# Side-chain replacements in a nanobody modelled against RsmD

A protein surface that mixes hydrophobic side chains with charged groups and exposed backbone poses two problems at once. A binder must cover the nonpolar parts closely, yet avoid burying polar groups without hydrogen-bond partners. The target here, the 16S rRNA (guanine(966)-N(2))-methyltransferase RsmD from the Bacteroidota/Chlorobiota group, offered such a surface across strands, helices and loops.

Target sequence: MRIITGKLKGRQVRTTKGQQVRPTTDRTKESIFNVIEARLYMDGSMVLDLFAGSGNLGIEAISRGSKHLIAVDKNPTNIKQIDKNAERLGIDHQVRTVCTDVLQYLDGMPIPHHFIFCDPPYQYPQVDELIDKVLNEGWLADSGWFIFEHDIRHDFDDHPNCFFTKRYGRTYVSIFQKHPVDSDTDS

The starting binder was a 122-residue nanobody (VHH) with no reliably predicted position on the target.

Starting sequence: QVQLQESGGGSVQAGGSLKLSCAASGRTISNYFMGWFRQAPGQDREFVATITVEGSTYYADSVKGRFTISRDNAKNTGYLQMNSLKPEDTAVYYCAAVSPWDDDSPSLDYYWGQGTQVTVSS

Predicted structure:
């Protein structure tokens, strides 16, 4: 997978052997970051990547000016690949990895982040608990966005914190803010 | 490598104040995110407050305006000032720390204290 823009533009993020390449990943990634940068400033931001896989989304954020990435994945092979990518790209000083289960991680000390990316495995069963922990347990900064990739089985149009949903083939992206829609001014 | 010890807990009447301390040893905490978490009996652990390396603070809605997190890097210590205490603030309070900027290790470790009891009587 390739970094689309920023200081690392055109560089490769390598994936682990067992990780499936999604046909819409580059298209989805480009659209996510277009939405972010239309409204928010990424420079100096703190990024959390849940179910990080190769770290593709979090590394793109670093390339676009984010200060620091915490990448969480329970698969130690994925964690090793993220570390290798960060070293190869010269950004290892900006990237921290955590090899643990995402819900277990979210039971730890919250560190507020401006951008939280989350792309759980297909049919992940604890989606509602995951969203609740991110929004209500101190992981999301007041002006932060939670960017959640999901399929058609979930619909967040009526969720009070969800202000954006878009379809990319079989993948949906829903974006949540900490405060209910119409009660907040993004900064 | 970091060890955290909470102190300053105790019993207080509703409307009172307490100040919790979290003394760190083993390493300096100047490059650490620090936070406070609490757990009442039979309930899940609840986020209370965090302070970033740069000094930005963040609070749970239930304590915003009443609690103030701070740190003194010269004393290697974090603090939680708790004002206008309510019976629902009764819990064991845990200090936590994490350093995402440790250049010697790409993996992130979380450190927890043993906890200190806070009891608020009505």
């Amino acid at each position: 997978m390739r970094i689309i823009t920023g200081k690392l533009k055109g560089r490769q993020v390598r994936t682990t052997k067992g990780q499936q390449v999604r046909p819409t990943t580059d298209r989805t990634k480009e659209s996510i970051f277009n939405v972010i940068e239309a409204r928010l400033y990424m420079d100096g931001s703190m990024v959390l990547d849940l179910f990080a896989g190769s770290g593709n989304l979090g590394i793109e954020a670093i390339s676009r000016g984010s200060k620091h990435l915490i990448a969480v994945d329970k698969n130690p092979t994925n964690i090793k690949q993220i570390d290798k990518n960060a070293e190869r790209l010269g950004i290892d000083h900006q990237v921290r990895t955590v090899c643990t289960d995402v819900l277990q991680y979210l039971d730890g000390m919250p560190i507020p982040h401006h951008f939280i990316f989350c792309d759980p495995p297909y049919q992940y069963p604890q989606v509602d608990e995951l969203i609740d922990k991110v929004l209500n347990e101190g992981w999301l900064a007041d002006s932060g966005w939670f960017i959640f990739e999901h399929d058609i089985r979930h619909d967040f149009d009526d969720h009070p914190n969800c202000f954006f949903t878009k379809r990319y083939g079989r993948t949906y992206v829903s974006i949540f803010q900490k405060h209910p829609v119409d009660s907040d001014t993004d900064s | 490598q970091v060890q955290l010890q909470e102190s300053g807990g105790g019993s207080v009447q509703a409307g009172g104040s307490l100040k919790l301390s979290c003394a760190a040893s083993g390493r300096t905490i100047s490059n650490y995110f620090m936070g406070w978490f609490r757990q009442a009996p039979g309930q899940d652990r609840e986020f209370v407050a965090t302070i970033t390396v740069e000094g930005s603070t963040y609070y749970a809605d239930s304590v915003k305006g009443r609690f103030t997190i701070s740190r003194d890097n010269a004393k290697n210590t974090g603090y939680l000032q708790m004002n206008s205490l309510k019976p629902e603030d009764t819990a064991v309070y845990y200090c936590a720390a994490v350093s995402p900027w440790d250049d010697d290790s790409p993996s992130l470790d979380y450190y927890w204290g043993q906890g200190t009891q806070v009891t608020v009587s009505s």

All structures and binding changes were computed, and none was measured in the laboratory. Each design was built on the best one so far, called the working design, and compared with it. Residues are numbered sequentially along each chain, without an antibody numbering scheme, and replacements always refer to the binder.

## CDR2 and CDR3

The first design carried L108P in CDR3, and predicted binding held steady. The model could not place the binder confidently with either leucine or proline, so there were no dependable contacts to compare. The starting sequence remained the working design.

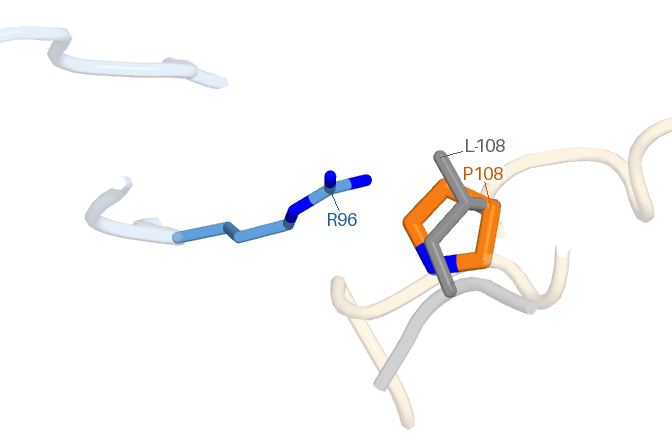
L108P near target R96, with the old binder laid onto the new pose; in all close-ups the old side chain is gray, the new one orange and target residues blue. Each close-up shows one of several predicted models, with close polar atoms joined by dashes; a bond that most other predictions lack is treated as absent in the text.

Y58Q + S99D + L108I made the binder bind far better in the prediction. A defined complex appeared. In CDR2, Q58 hydrogen-bonded to target K178 and to the backbone of target L140, a role suited to an amide that can both donate and accept hydrogen bonds. In CDR3, I108 packed against the target's strand residues I70 and R96, while D99 made no consistent contact.

A polar attachment and a hydrophobic one may have fixed the orientation together, but no replacement could be credited individually. All three were carried into the new working design.

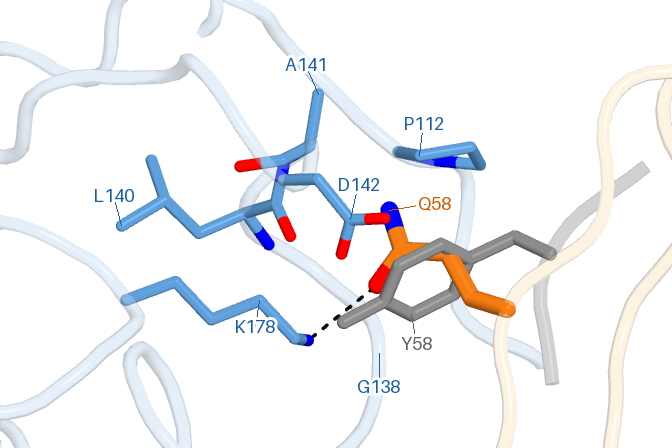
Y58Q with target P112, G138, L140, A141, D142 and K178.

## The face against the target's M109–P112 loop

With A96L in place, the binder was predicted to bind much more loosely. Binder A96, at the base of CDR3, had packed against target M109, and with leucine the complex was no longer placed reliably. Leucine kept the nonpolar character but added bulk, which suggested that there was little spare room beside the methionine. Alanine was retained.

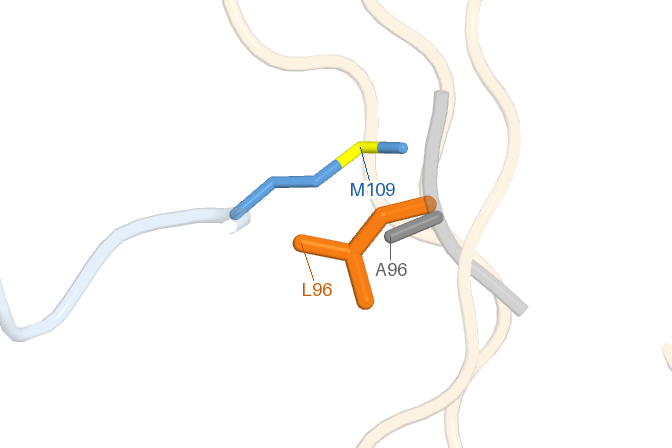
A96L with target M109.

Compared with the working design, the binder carrying E54G + A96K + P100G showed a large loss of predicted affinity. No dependable pose remained. Binder E54 in CDR2 had made no lasting contact, but A96 had lain against target M109. Binder P100 in CDR3 had packed on target I111 and formed a backbone hydrogen bond to target R96.

Lysine plausibly crowded the methionine, as leucine may have done, while glycine removed the proline ring and freed the backbone. These effects could not be separated, and the set was discarded.

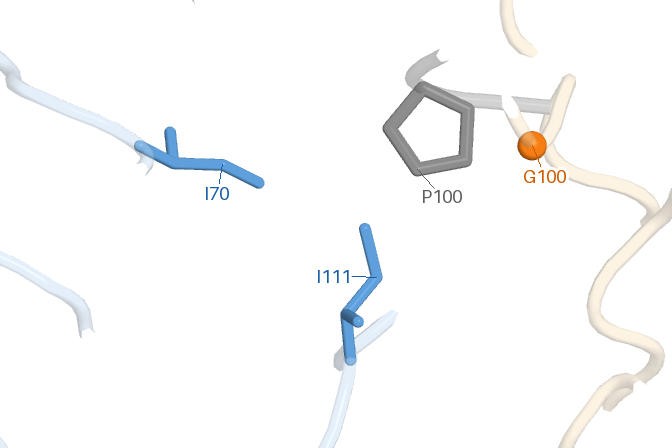
P100G with target I70 and I111, the variant laid onto the earlier design's pose.

F33E was tried next, and modelled binding dropped sharply. The phenyl ring of this CDR1 residue had covered target I111 and P112, and with glutamate the model found no convincing arrangement. Neither target side chain can compensate for burying a carboxylate, so the replacement probably exchanged good packing for a costly loss of hydration. F33 was kept.

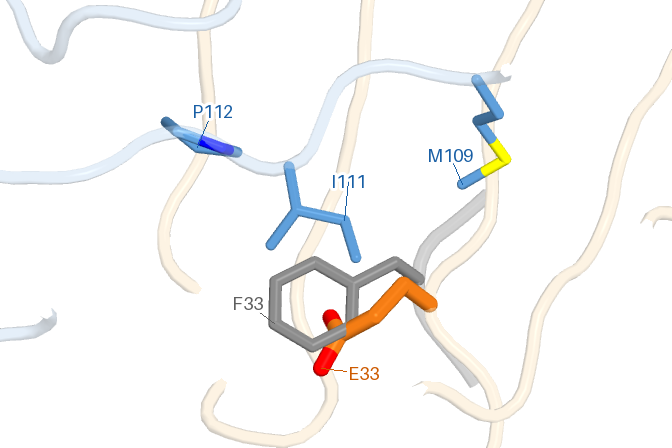
F33E with target M109, I111 and P112.

## CDR3 beside target R96

S105T made the binder bind worse in the model. Serine and threonine at this CDR3 position both only grazed target R96. The difference appeared elsewhere, as binder W101 lost its packing against target L69, Q94 and V95. The branched threonine may have shifted the loop enough to unseat part of the tryptophan. Serine stayed in the working design.

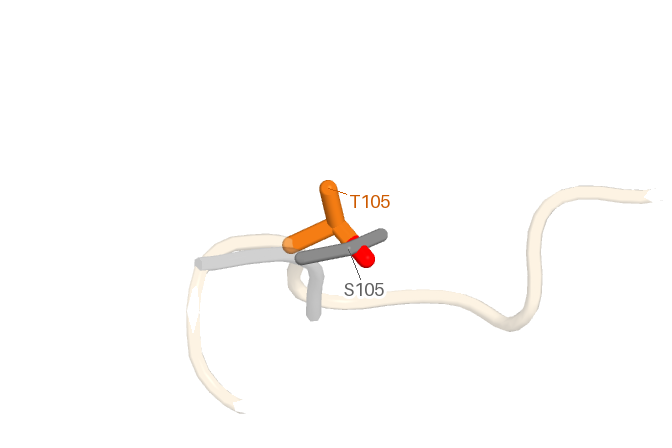
S105T, with the old binder laid onto the new pose and no target residue close enough to be drawn.

Once D102N was introduced, the binder was predicted to bind more tightly. Both aspartate and asparagine at this CDR3 position made only marginal contact with target R96, and binder F47 in the framework lost its packing on target G138. The contacts therefore did not explain the gain, and removing a negative charge near an arginine was not an obvious route to one. An effect on the acidic CDR3 loop itself was possible but untested. D102N was carried forward.

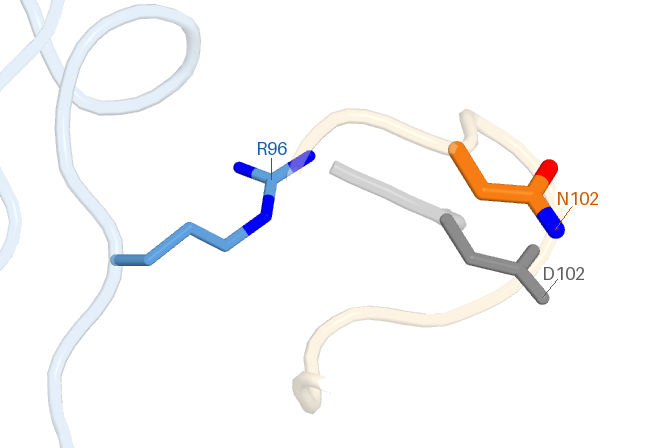
D102N with target R96.

## Contacts across the three CDRs

Relative to this new working design, G35A + Y59L + P100S produced a large fall in computed affinity. The model no longer settled on a pose. Binder G35 in CDR1 had only brushed target M109, and Y59 in CDR2 had similarly slight contact with target N136. Binder P100 had been more firmly engaged, through packing on target I111 and its backbone bond to target R96.

Loss of the proline was a reasonable suspect, but an added methyl group near the methionine or removal of the tyrosine ring could also have mattered. None of the three was kept.

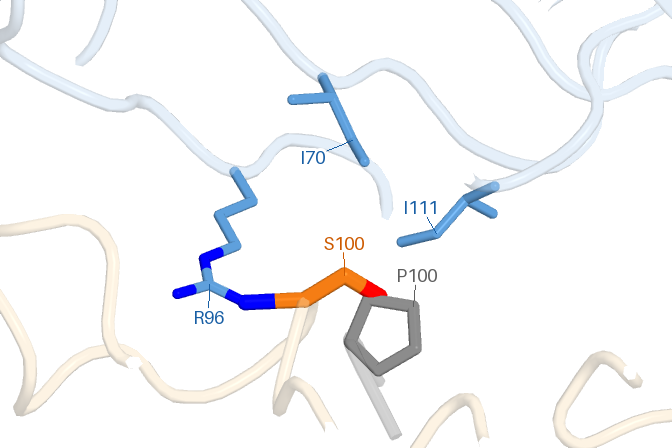
P100S with target I70, R96 and I111.

W101F was tried, and predicted binding fell steeply. This CDR3 tryptophan had spread across target M46, H68, L69, I70, Q94, V95 and R96, and had hydrogen-bonded to H68. Phenylalanine, which is smaller and lacks the indole NH, kept only the packing on M46 and H68.

The rest of the interface also shifted. The backbone bond to target R96 passed from binder P100 to N102, and binder Q58 moved its packing from target G138 to A141. Binder F47 regained target G138, while binder T50 lost target P110. These adjustments evidently did not make up for the indole, and W101 was retained.

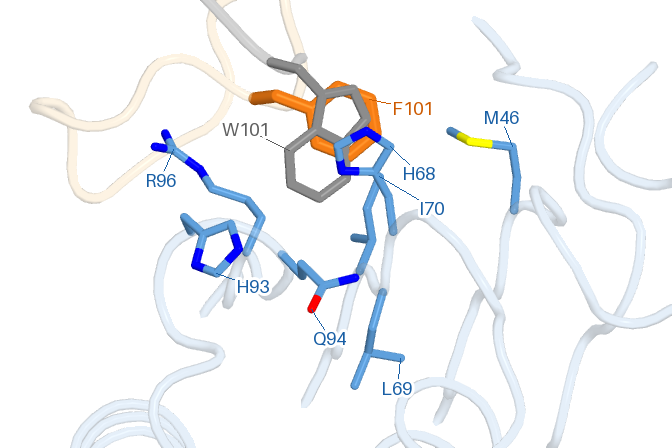
W101F with target M46, H68, L69, I70, H93, Q94 and R96.

## CDR3 along the target's loop and strands

Y110L made the binder bind far worse in the prediction. Binder Y110, late in CDR3, had packed against target M109, and the leucine variant could not be placed with confidence. Although leucine is usually a good partner for methionine, hydrophobicity alone was apparently insufficient here. The replacement was dropped.

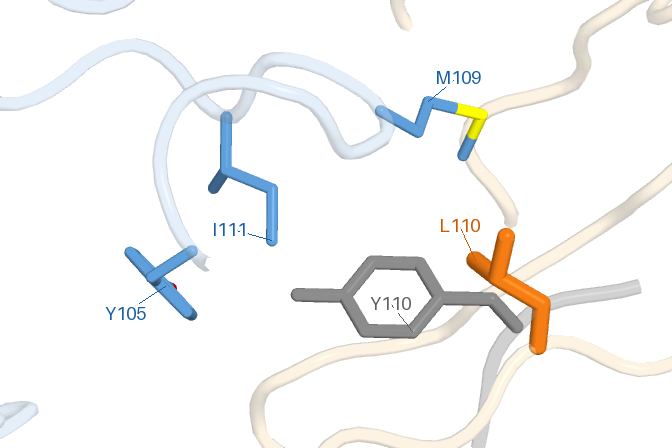
Y110L with target Y105, M109 and I111.

With Y110M in place, the binder was again expected to bind much more loosely. The tyrosine's contact with target M109 was lost along with any well-defined pose. Methionine is unbranched and flexible, so the branching of leucine was unlikely to be the whole problem. Both replacements had removed an aromatic ring and a polar tip, and either might have mattered. The working design was unchanged.

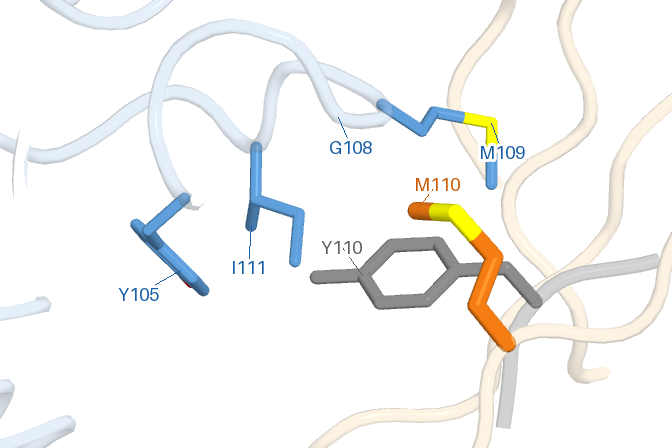
Y110M with target Y105, G108, M109 and I111.

Compared with the working design, the binder carrying P100T showed a large loss of modelled affinity. Threonine preserved the backbone hydrogen bond to target R96 but not the packing on target I111. New contacts elsewhere did not compensate: binder F47 met target G138, Q58 met target P112, and the N102 backbone bonded to target R96.

Unlike the earlier glycine and serine designs, this one isolated position 100. It suggested that proline contributed through its nonpolar ring, its restraint of the loop, or both. P100 was kept.

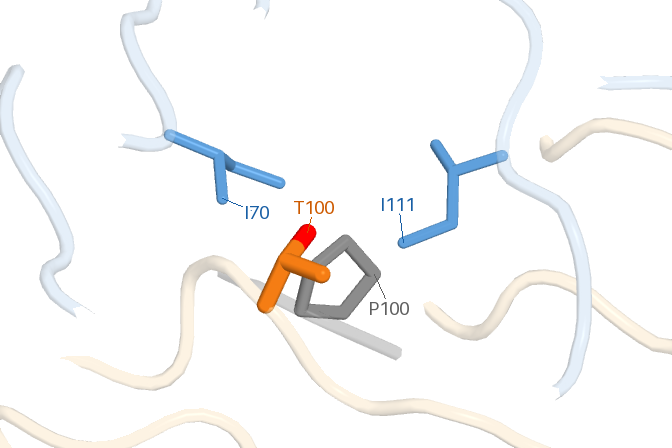
P100T with target I70 and I111.

I108V was tried, and computed binding dropped markedly. In the working design, binder I108 lay against target I70, R96 and V98. Valine, shorter by one carbon, reached only V98, and binder W101 also lost contact with target L69. The isoleucine's extra length seemed to bridge the strands and may have helped seat the tryptophan, so it was retained.

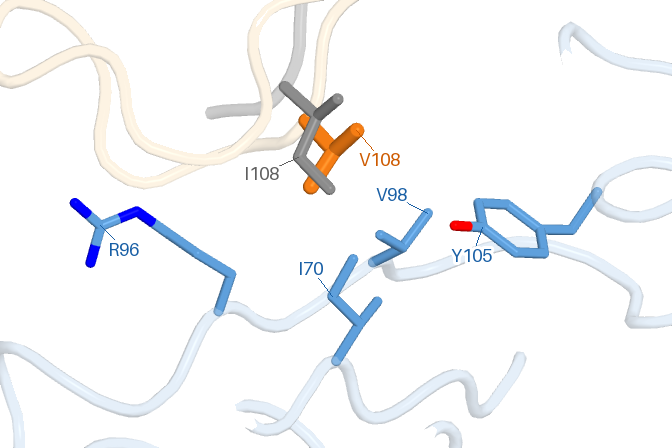
I108V with target I70, R96, V98 and Y105.

Y110Q made the binder bind better in the model. Glutamine maintained the packing on target M109, extended it to target G108, and added a hydrogen bond to the M109 backbone. An aromatic ring was therefore not required. Taken with the leucine and methionine results, this suggested that the position favored a side chain combining packing surface with a polar end, and that the amide suited the exposed backbone better than the tyrosine hydroxyl. Y110Q joined the working design.

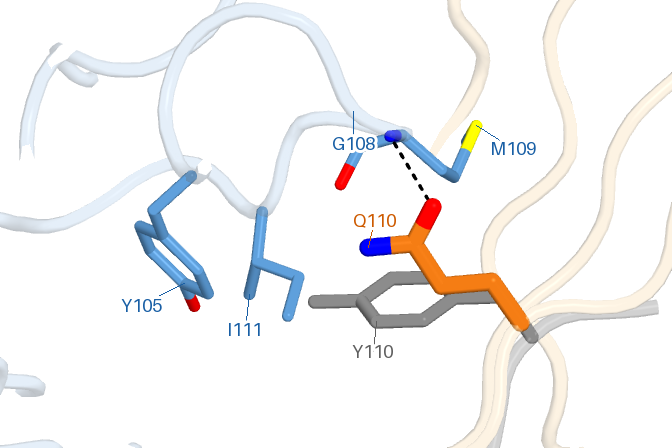
Y110Q with target Y105, G108, M109 and I111.

## Binder position 101 and the surface around target H68

When W101F was introduced into this updated working design, the binder was predicted to bind more loosely. As before, phenylalanine packed only on target M46 and H68, giving up the hydrogen bond to H68 and the contacts with L69, I70, Q94, V95 and R96. The penalty was smaller than on the earlier background, but the same losses pointed again to the size and hydrogen-bond donor of the indole. Tryptophan was retained.

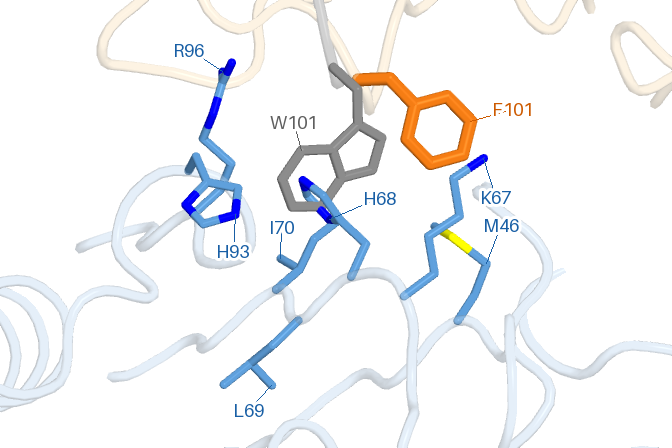
W101F with target M46, K67, H68, L69, I70, H93 and R96.

## The resulting interface

The best design overall carried Y58Q + S99D + D102N + L108I + Y110Q. It had a confidently modelled interface and was predicted to bind far better than the starting nanobody.

Final sequence: QVQLQESGGGSVQAGGSLKLSCAASGRTISNYFMGWFRQAPGQDREFVATITVEGSTQYADSVKGRFTISRDNAKNTGYLQMNSLKPEDTAVYYCAAVDPWNDDSPSIDQYWGQGTQVTVSS

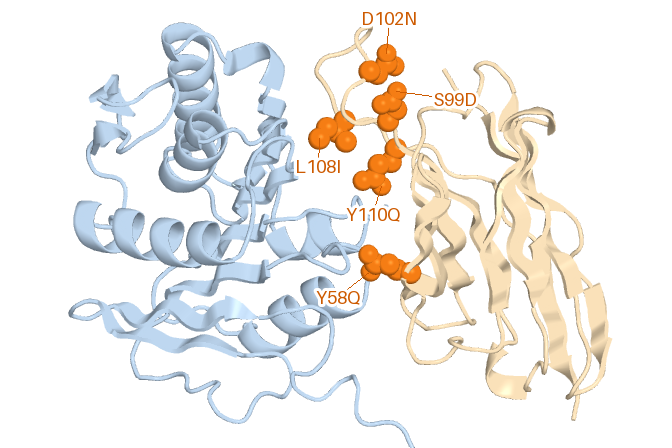
The whole final complex, with the target in pale blue, the binder in pale orange and side chains that differ from the start as orange spheres.

On the target's strands, the predictions favored tryptophan at binder position 101, for broad packing and a hydrogen bond to target H68, and isoleucine at 108, to span target I70, R96 and V98. They also favored proline at 100, which linked target R96 and I111. Nearby, serine at 105 and asparagine at 102 were preferred despite little direct contact.

Around the target's G108–P112 loop, the predictions favored a close, largely nonpolar cover, with a small side chain at binder position 96 and phenylalanine at 33. Binder F37, F47, T50, T52, V98 and W112 completed this cover but were not varied. Glutamine at 110 bonded to the target's M109 backbone, and glutamine at 58, never tested alone, bonded to target L140 and K178.

The predictions argued against added bulk at binder position 96, a negative charge at 33, smaller side chains at 101 or 108, loss of the proline at 100, and purely nonpolar aliphatic side chains at 110.